# Nanobody variants against the mRNA interferase PemK

The target is PemK from Pseudomonadota: MRGDLVTVAMQGDFGKPRPALVIQANQFSEHTSVTVLPVTSTLVAAPLLRITVQPTAENGLQKPSQVMLDKTMTLKREKIGPTFGHIGVDSMVEVERCLAVFLGIAN

The starting nanobody, numbered sequentially along its chain: QLQLVESGGGLVQAGGSMRLSCAASGSVDENYMGWHRQAPGKQRELVAAIFVSSTNYDDSVKGRFTISRDNTKNTVYLQMNSLKVEDTAVYYCARTLNPTREEPDYWGQGTQVTVSS

Co-folded model of the target and the binder:
């Protein structure tokens, strides 16, 4: 579902699982692919390209992490593993607002 | 809550084959599952991993070891062919649910594999 934090299969050391945020609208849940934003614990100062999310019980993050707005990915469903959390509403609103700016669809 | 139980280890001659099994007390489908090994005096190292439909191997075992999964039996396998003495280790099954953790969420108790010359 949109707002879920999921495990994804990505290239890397031994194909280590990576966290990602589902941004695909729920009305497209039957598509063979899922559009996500990667999540990283490597924090950088890039306020328009990175949204910092603090760990909570609901989001399942274990340390401060950043949603990467400039790294949108569309993956086959077979590369989507289990959901381990759900992003908070305030963080999701910020992600949506900044993503719209990044994509040039909002001022 | 989830338990992982390895089996299939034992003594084998160099050049031989062996299959390890990891039985889970719950579903293993869509999960990141891995085999790790620890030789005497060495650190535990990842040997093979399976996630969804993707597989990855350590360079030292590529072409010799194959990881697979049977979701109907909640079991993960490690087929080990062309075994070498340096493959001697305790082999552990592991599962990762939350990728933001530093280590796997669950470990098995281990099964000993001994390769004799």
């Amino acid at each position: 579902m949109r707002g879920d934090l999921v495990t994804v299969a990505m290239q890397g050391d031994f194909g280590k699982p990576r966290p990602a945020l589902v941004i695909q609208a729920n009305q497209f849940s039957e598509h063979t692919s899922v559009t996500v934003l990667p999540v990283t614990s490597t924090l950088v100062a890039a306020p328009l390209l990175r949204i910092t999310v603090q760990p909570t019980a609901e989001n399942g993050l274990q340390k401060p992490s950043q949603v990467m707005l400039d790294k949108t990915m569309t993956l086959k469903r077979e590369k989507i593993g289990p959901t381990f959390g759900h992003i908070g509403v305030d963080s999701m609103v910020e992600v949506e607002r900044c993503l719209a700016v990044f994509l040039g669809i909002a001022n | 809550q989830l338990q992982l139980v390895e089996s299939g280890g034992g003594l084998v001659q160099a050049g031989g084959s062996m299959r390890l099994s990891c039985a889970a007390s719950g579903s293993v489908d869509e999960n990141y599952m891995g085999w790790h090994r620890q030789a005497p005096g060495k650190q535990r190292e990842l040997v093979a991993a399976i996630f969804v439909s993707s597989t990855n191997y350590d360079d030292s075992v590529k072409g010799r070891f194959t990881i697979s999964r049977d979701n109907t039996k909640n079991t993960v396998y490690l087929q080990m062919n062309s075994l070498k003495v340096e493959d001697t280790a305790v082999y552990y099954c592991a599962r990762t649910l939350n990728p933001t953790r530093e280590e796997p969420d669950y470990w098995g108790q281990g099964t000993q594999v001994t390769v004799s010359s």

All structures and binding outcomes here are computed predictions, not laboratory measurements.

## CDR3 at target Gly60

With N98T applied to the starting design, our first baseline, predicted binding is reduced. Binder Asn98 hydrogen-bonds to the backbone of target Gly60 and rests against target Phe84. The shorter, branched threonine may miss that bond, but the variant has no reliable modelled placement to confirm this.

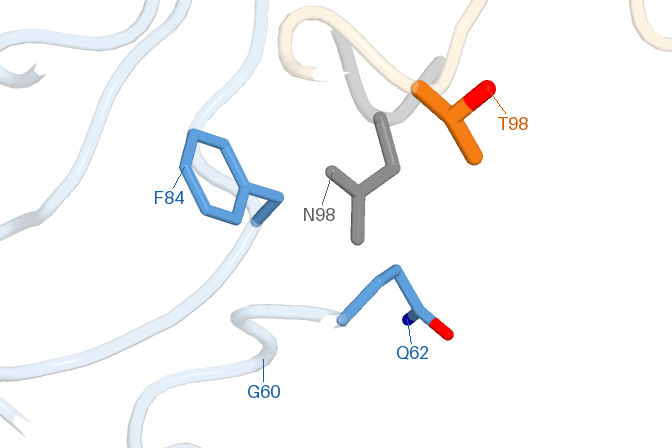
N98T beside target Gly60, Gln62 and Phe84, with the old side chain gray, the new one orange and target residues blue. The close-ups each come from a single predicted structure, whose polar contacts are dashed; some don't hold up in repeat predictions, and the text doesn't count them.

## CDR2 near target Phe14

The next variant, D58M, is predicted to bind about as tightly as the baseline. Binder Asp58 has no stable contact with PemK, and methionine only grazes target Phe14. The swap is not kept.

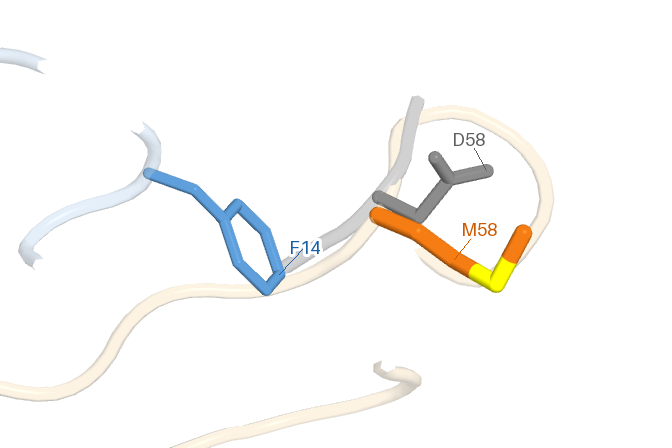
D58M near target Phe14.

Taken on its own, Y57N appears binding-neutral in the prediction. Binder Tyr57 makes no lasting contact and asparagine merely brushes target Phe14, so little seems at stake. The baseline stands.

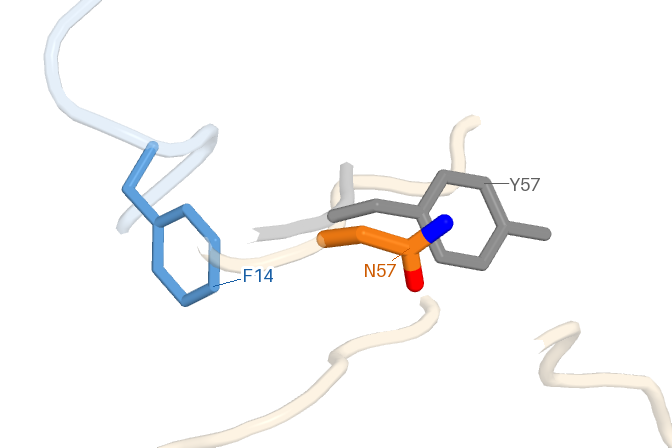
Y57N near target Phe14.

## CDR1 and CDR3 around target Pro17 and Glu78

With Y32L applied, predicted binding falls sharply. Binder Tyr32 lies against the target loop at Gly15, Lys16 and Pro17. Leucine probably cannot replace the broad face of the ring, though this variant cannot be placed with confidence.

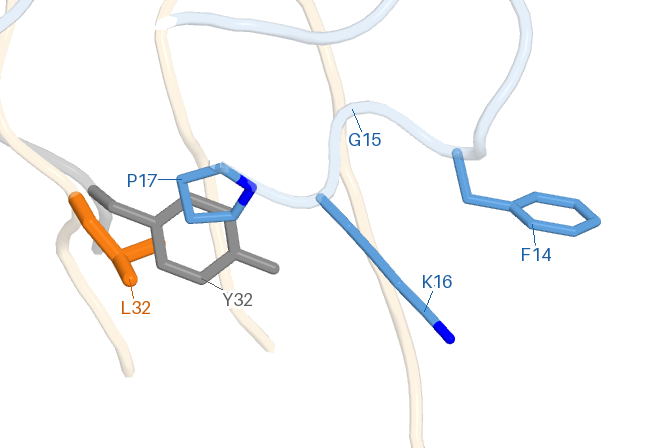
Y32L beside target Phe14, Gly15, Lys16 and Pro17.

Next comes E30R, and the result is a far tighter predicted binder. Binder Glu30 only skims target Gly81 and Pro82, whereas arginine lies along target Glu78 and hydrogen-bonds to the backbone of target Ile80. A long, positive side chain plausibly suits this acidic spot on a short helix. Binder Tyr32 loses target Lys16 and binder Val52 loses target Glu78, yet the variant becomes the baseline.

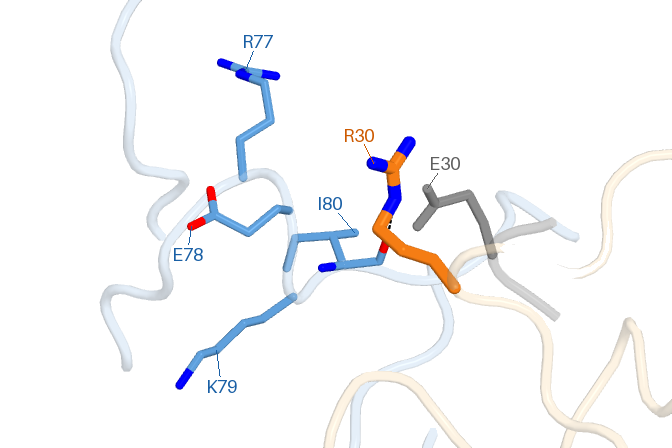
E30R beside target Arg77, Glu78, Lys79 and Ile80.

By itself, P99K is predicted to disfavor binding strongly. Binder Pro99 nestles among target Thr7, Pro17, Arg18, Pro19 and Phe84, of which lysine keeps only Arg18. The nanobody shifts, breaking the backbone hydrogen bond from binder Leu97 to target Thr7. Proline's compact, rigid ring seems to seat the loop.

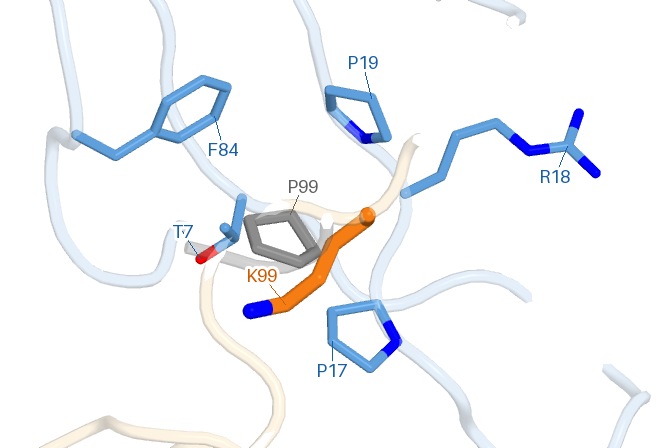
P99K among target Thr7, Pro17, Arg18, Pro19 and Phe84.

With R30G applied, binding is expected to be greatly reduced. Glycine gives up the arginine's hold on target Glu78 and Ile80 and hardly reaches target Gly81 and Pro82. This suggests that binder Arg30 contributes through its own contacts, beyond simply replacing a negative charge.

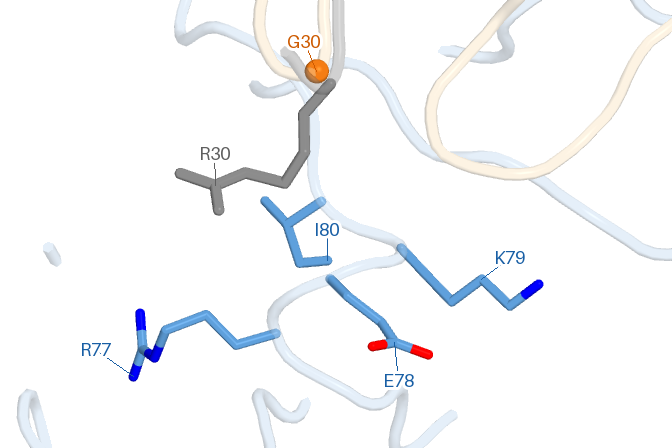
R30G beside target Arg77, Glu78, Lys79 and Ile80.

The P99Y variant is a much looser predicted binder than the baseline. Tyrosine retains target Pro19 and Phe84 but loses Thr7, Pro17 and Arg18. The nanobody again shifts and loses its hydrogen bond to target Thr7, so a bulky ring seems as poorly suited here as a flexible, charged chain.

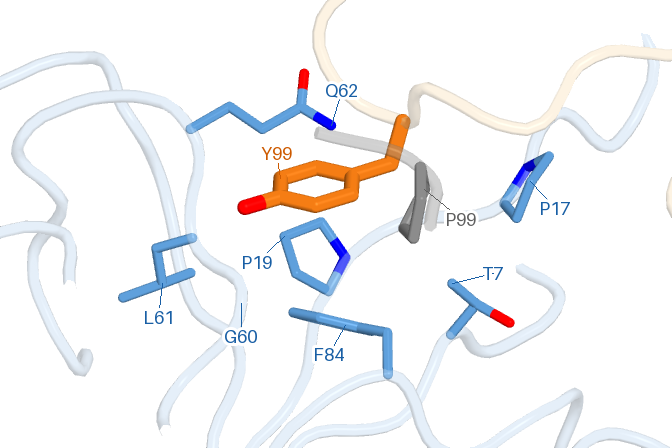
P99Y with target Thr7, Pro17, Pro19, Gln62 and Phe84.

## CDR2 and CDR1 between target Phe14 and the short helix

Taken alone, V52R appears to weaken modelled binding. Binder Val52 touches target Lys79, while the new arginine meets target Glu78 instead. Binder Arg30 then loses both target Glu78 and Ile80, which suggests that the two arginines compete for one site.

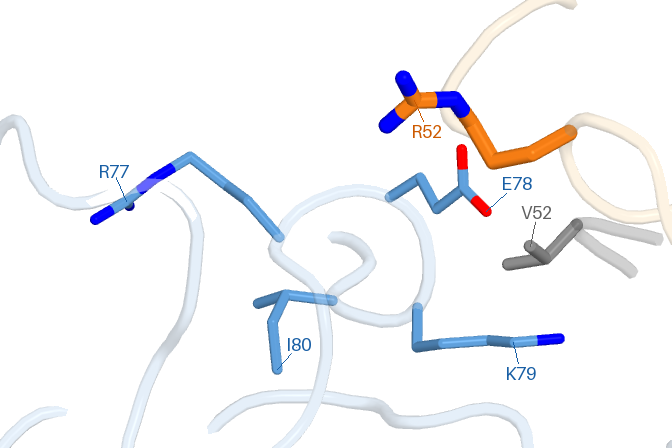
V52R beside target Arg77, Glu78, Lys79 and Ile80.

With F51L/N56S/L97D applied, predicted binding is roughly maintained. Binder Leu51 keeps the phenylalanine's contacts with target Val8, Ala9 and Gly81, but not Thr7 or Pro17. Binder Ser56 settles against target Phe14, while binder Asp97 loses the backbone bond to target Thr7. New contacts elsewhere, such as binder Leu46 with target Phe14, may compensate. None of these swaps is carried forward.

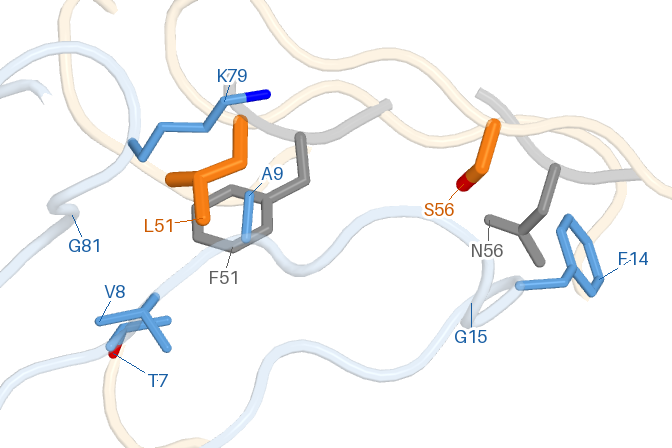
F51L/N56S with target Thr7, Val8, Ala9, Phe14 and Gly81.

When N56S is evaluated separately, it is predicted to bind about as tightly as the baseline. Serine sits against target Phe14, which binder Asn56 only brushes, but the closer contact brings no evident benefit. Asparagine stays.

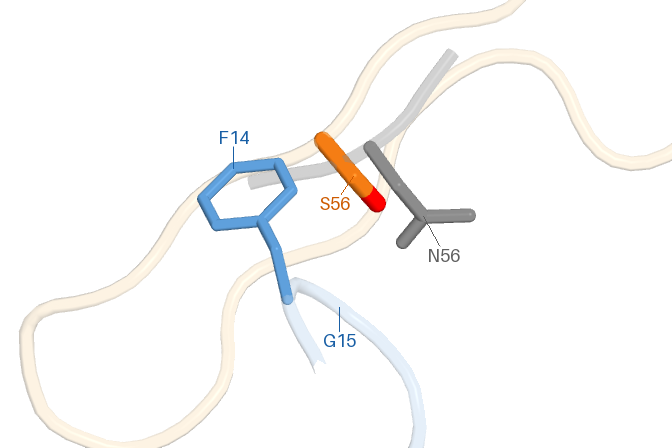
N56S beside target Phe14 and Gly15.

On its own, R30Y is computed to disfavor binding heavily. No dependable placement emerges, so the new contacts are unknown. Tyrosine lacks the charge and flexible reach that presumably let binder Arg30 engage target Glu78 and Ile80.

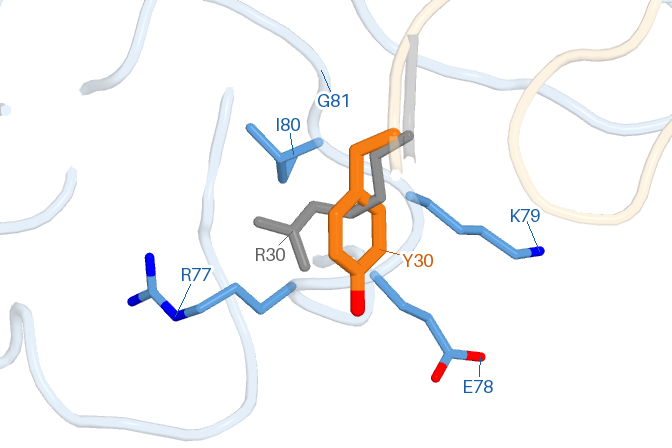
R30Y beside target Arg77 through Gly81.

## The surface around target Thr7 and its flanks

With L97I applied, predicted binding is enhanced, and this variant becomes the baseline. Both leucine and isoleucine bond through their backbone to target Thr7 and lean on target Pro82, so the contacts do not explain the gain. Isoleucine's branching near the backbone may steady an extended conformation.

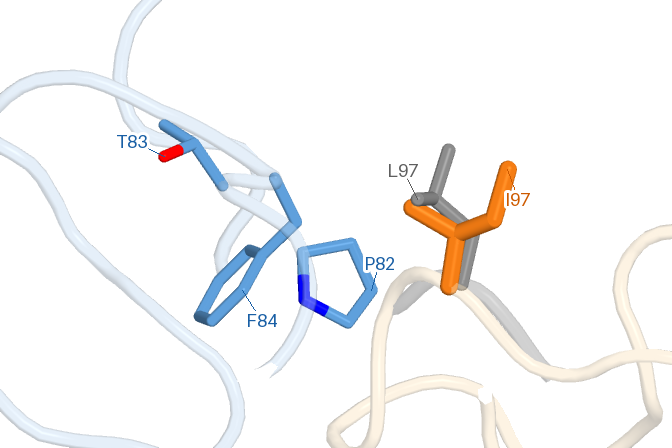
L97I beside target Pro82, Thr83 and Phe84.

The combination Y32F/S53D/S54D gives a tighter predicted binder and is the new baseline. Binder Tyr32 by now rests only on target Pro17, whereas Phe32 also reaches target Thr7, Val8 and Ala9, a largely nonpolar patch that may prefer a ring without a hydroxyl. Where binder Ser54 grazes target Gly15, Asp54 meets target Phe14 and forms a salt bridge with target Lys79. Binder position 53 has no stable contact before or after. Because the swaps arrive together, none can take the credit alone.

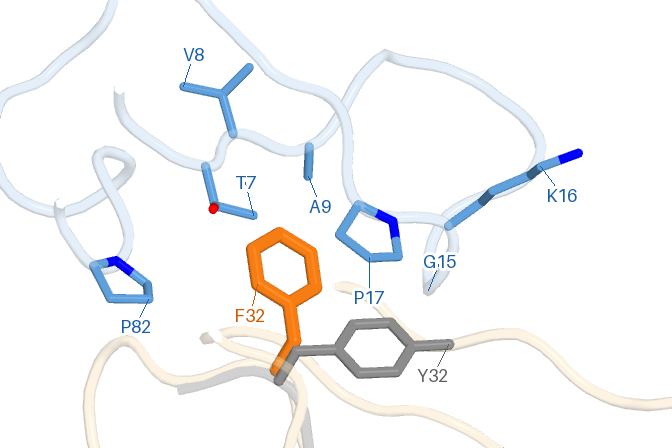
Y32F with target Thr7, Val8, Ala9 and Pro17.

Taken on its own, F32V is predicted to disfavor binding. Valine keeps target Pro17 but falls short of Thr7, Val8 and Ala9. Binder Phe51 picks up target Thr7 and Val8, apparently too little to compensate, and binder Arg30 loses its bond to target Ile80.

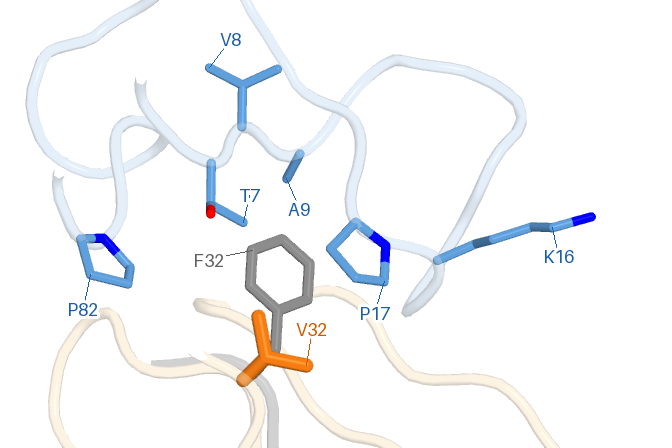
F32V with target Thr7, Val8, Ala9 and Pro17.

With R30H/N56S/P99K applied, expected binding drops steeply. Binder His30 stays against target Glu78 and bonds to its backbone, but lacks the arginine's bonds to the backbone of target Arg77 and Ile80. Binder Ser56 trades contact with target Phe14 for a bond to the backbone of target Gly15, and binder Lys99 loses target Phe84. The earlier single swaps make P99K a likelier cause than N56S, while the share of R30H is unresolved.

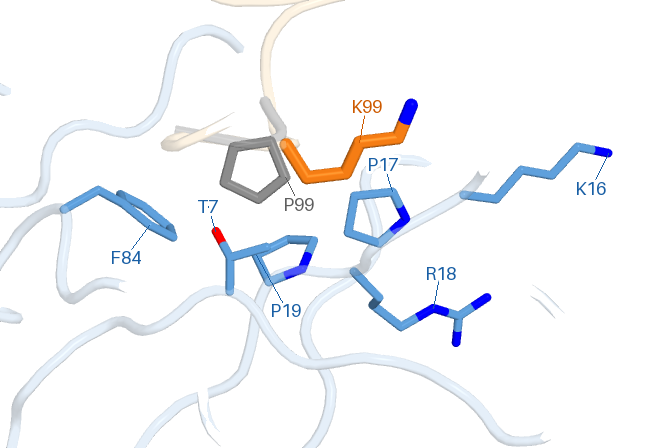
P99K among target Thr7, Pro17, Arg18, Pro19 and Phe84.

Next is N98Y, which yields a far looser predicted binder. Tyrosine keeps the contact with target Phe84 but loses the hydrogen bond to target Gly60, and neighboring binder Thr100 lets go of both those residues. Together with N98T, this suggests that asparagine's size and amide group suit the site.

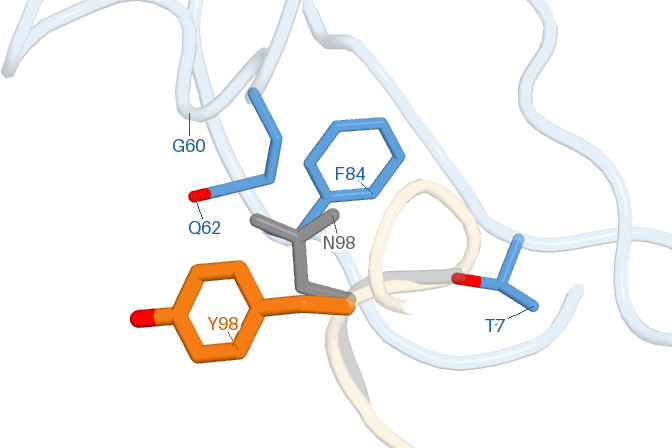
N98Y with target Thr7, Gly60, Gln62 and Phe84.

By itself, D54E appears neutral for predicted binding. The longer glutamate only skims target Ala9, Phe14 and Lys79, giving up the salt bridge. Binder Asp53 takes over the pairing with target Lys79, which may offset the loss. The baseline keeps Asp54.

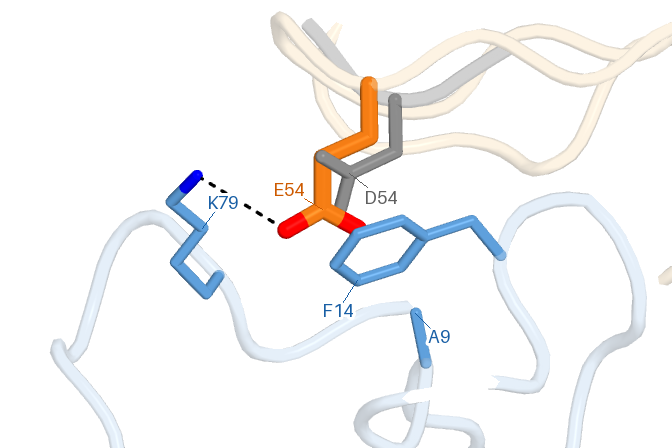
D54E beside target Ala9, Phe14 and Lys79.

With F32L applied, modelled binding is reduced. Like valine, leucine holds target Pro17 but loses Thr7, Val8 and Ala9. Binder Thr96 and Pro99 also part from target Pro17. As with Y32L, a nonpolar side chain without an aromatic ring seems insufficient.

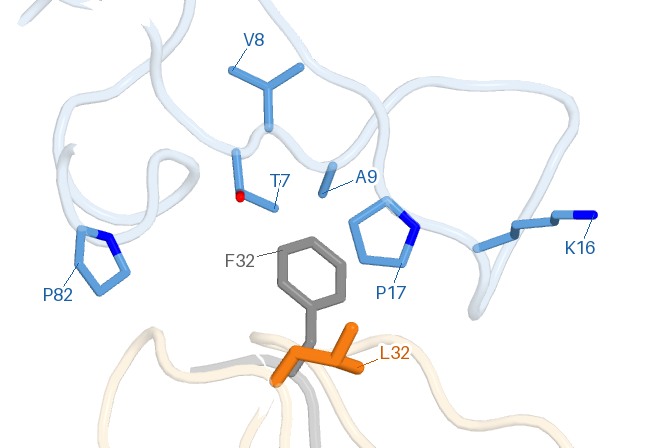
F32L with target Thr7, Val8, Ala9 and Pro17.

## The whole interface

The best design carries E30R/Y32F/S53D/S54D/L97I. Its interface is modelled with confidence, and it is predicted to bind far better than the start.

Its sequence: QLQLVESGGGLVQAGGSMRLSCAASGSVDRNFMGWHRQAPGKQRELVAAIFVDDTNYDDSVKGRFTISRDNTKNTVYLQMNSLKVEDTAVYYCARTINPTREEPDYWGQGTQVTVSS

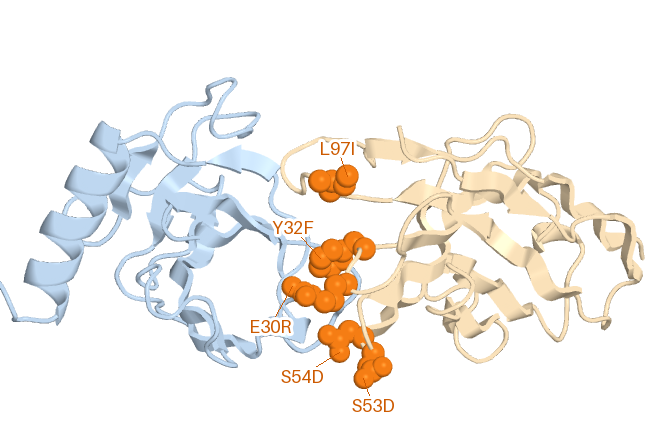
The final complex, with the target pale blue, the binder pale orange and side chains that differ from the start as orange spheres.

In CDR1, the predictions favor arginine at binder position 30, lying against target Glu78 and bonding to the nearby backbone. They also favor an aromatic ring at position 32, where phenylalanine spans target Thr7, Val8, Ala9 and Pro17.

In CDR3, they favor isoleucine over leucine at 97, asparagine at 98 to bond with target Gly60, and proline at 99 among target Pro17, Pro19 and Phe84. Binder Thr100 and Arg101 meet target Gln62, and binder Glu102 pairs with target Lys63, though no variant tests these three.

In CDR2, an acidic side chain within reach of target Lys79 may help, while binder positions 56 to 58 tolerate the swaps tried. The binder changes that the predictions advise against are glycine or tyrosine at 30, aliphatic side chains at 32, a second arginine at 52, threonine or tyrosine at 98, and long or bulky replacements for Pro99.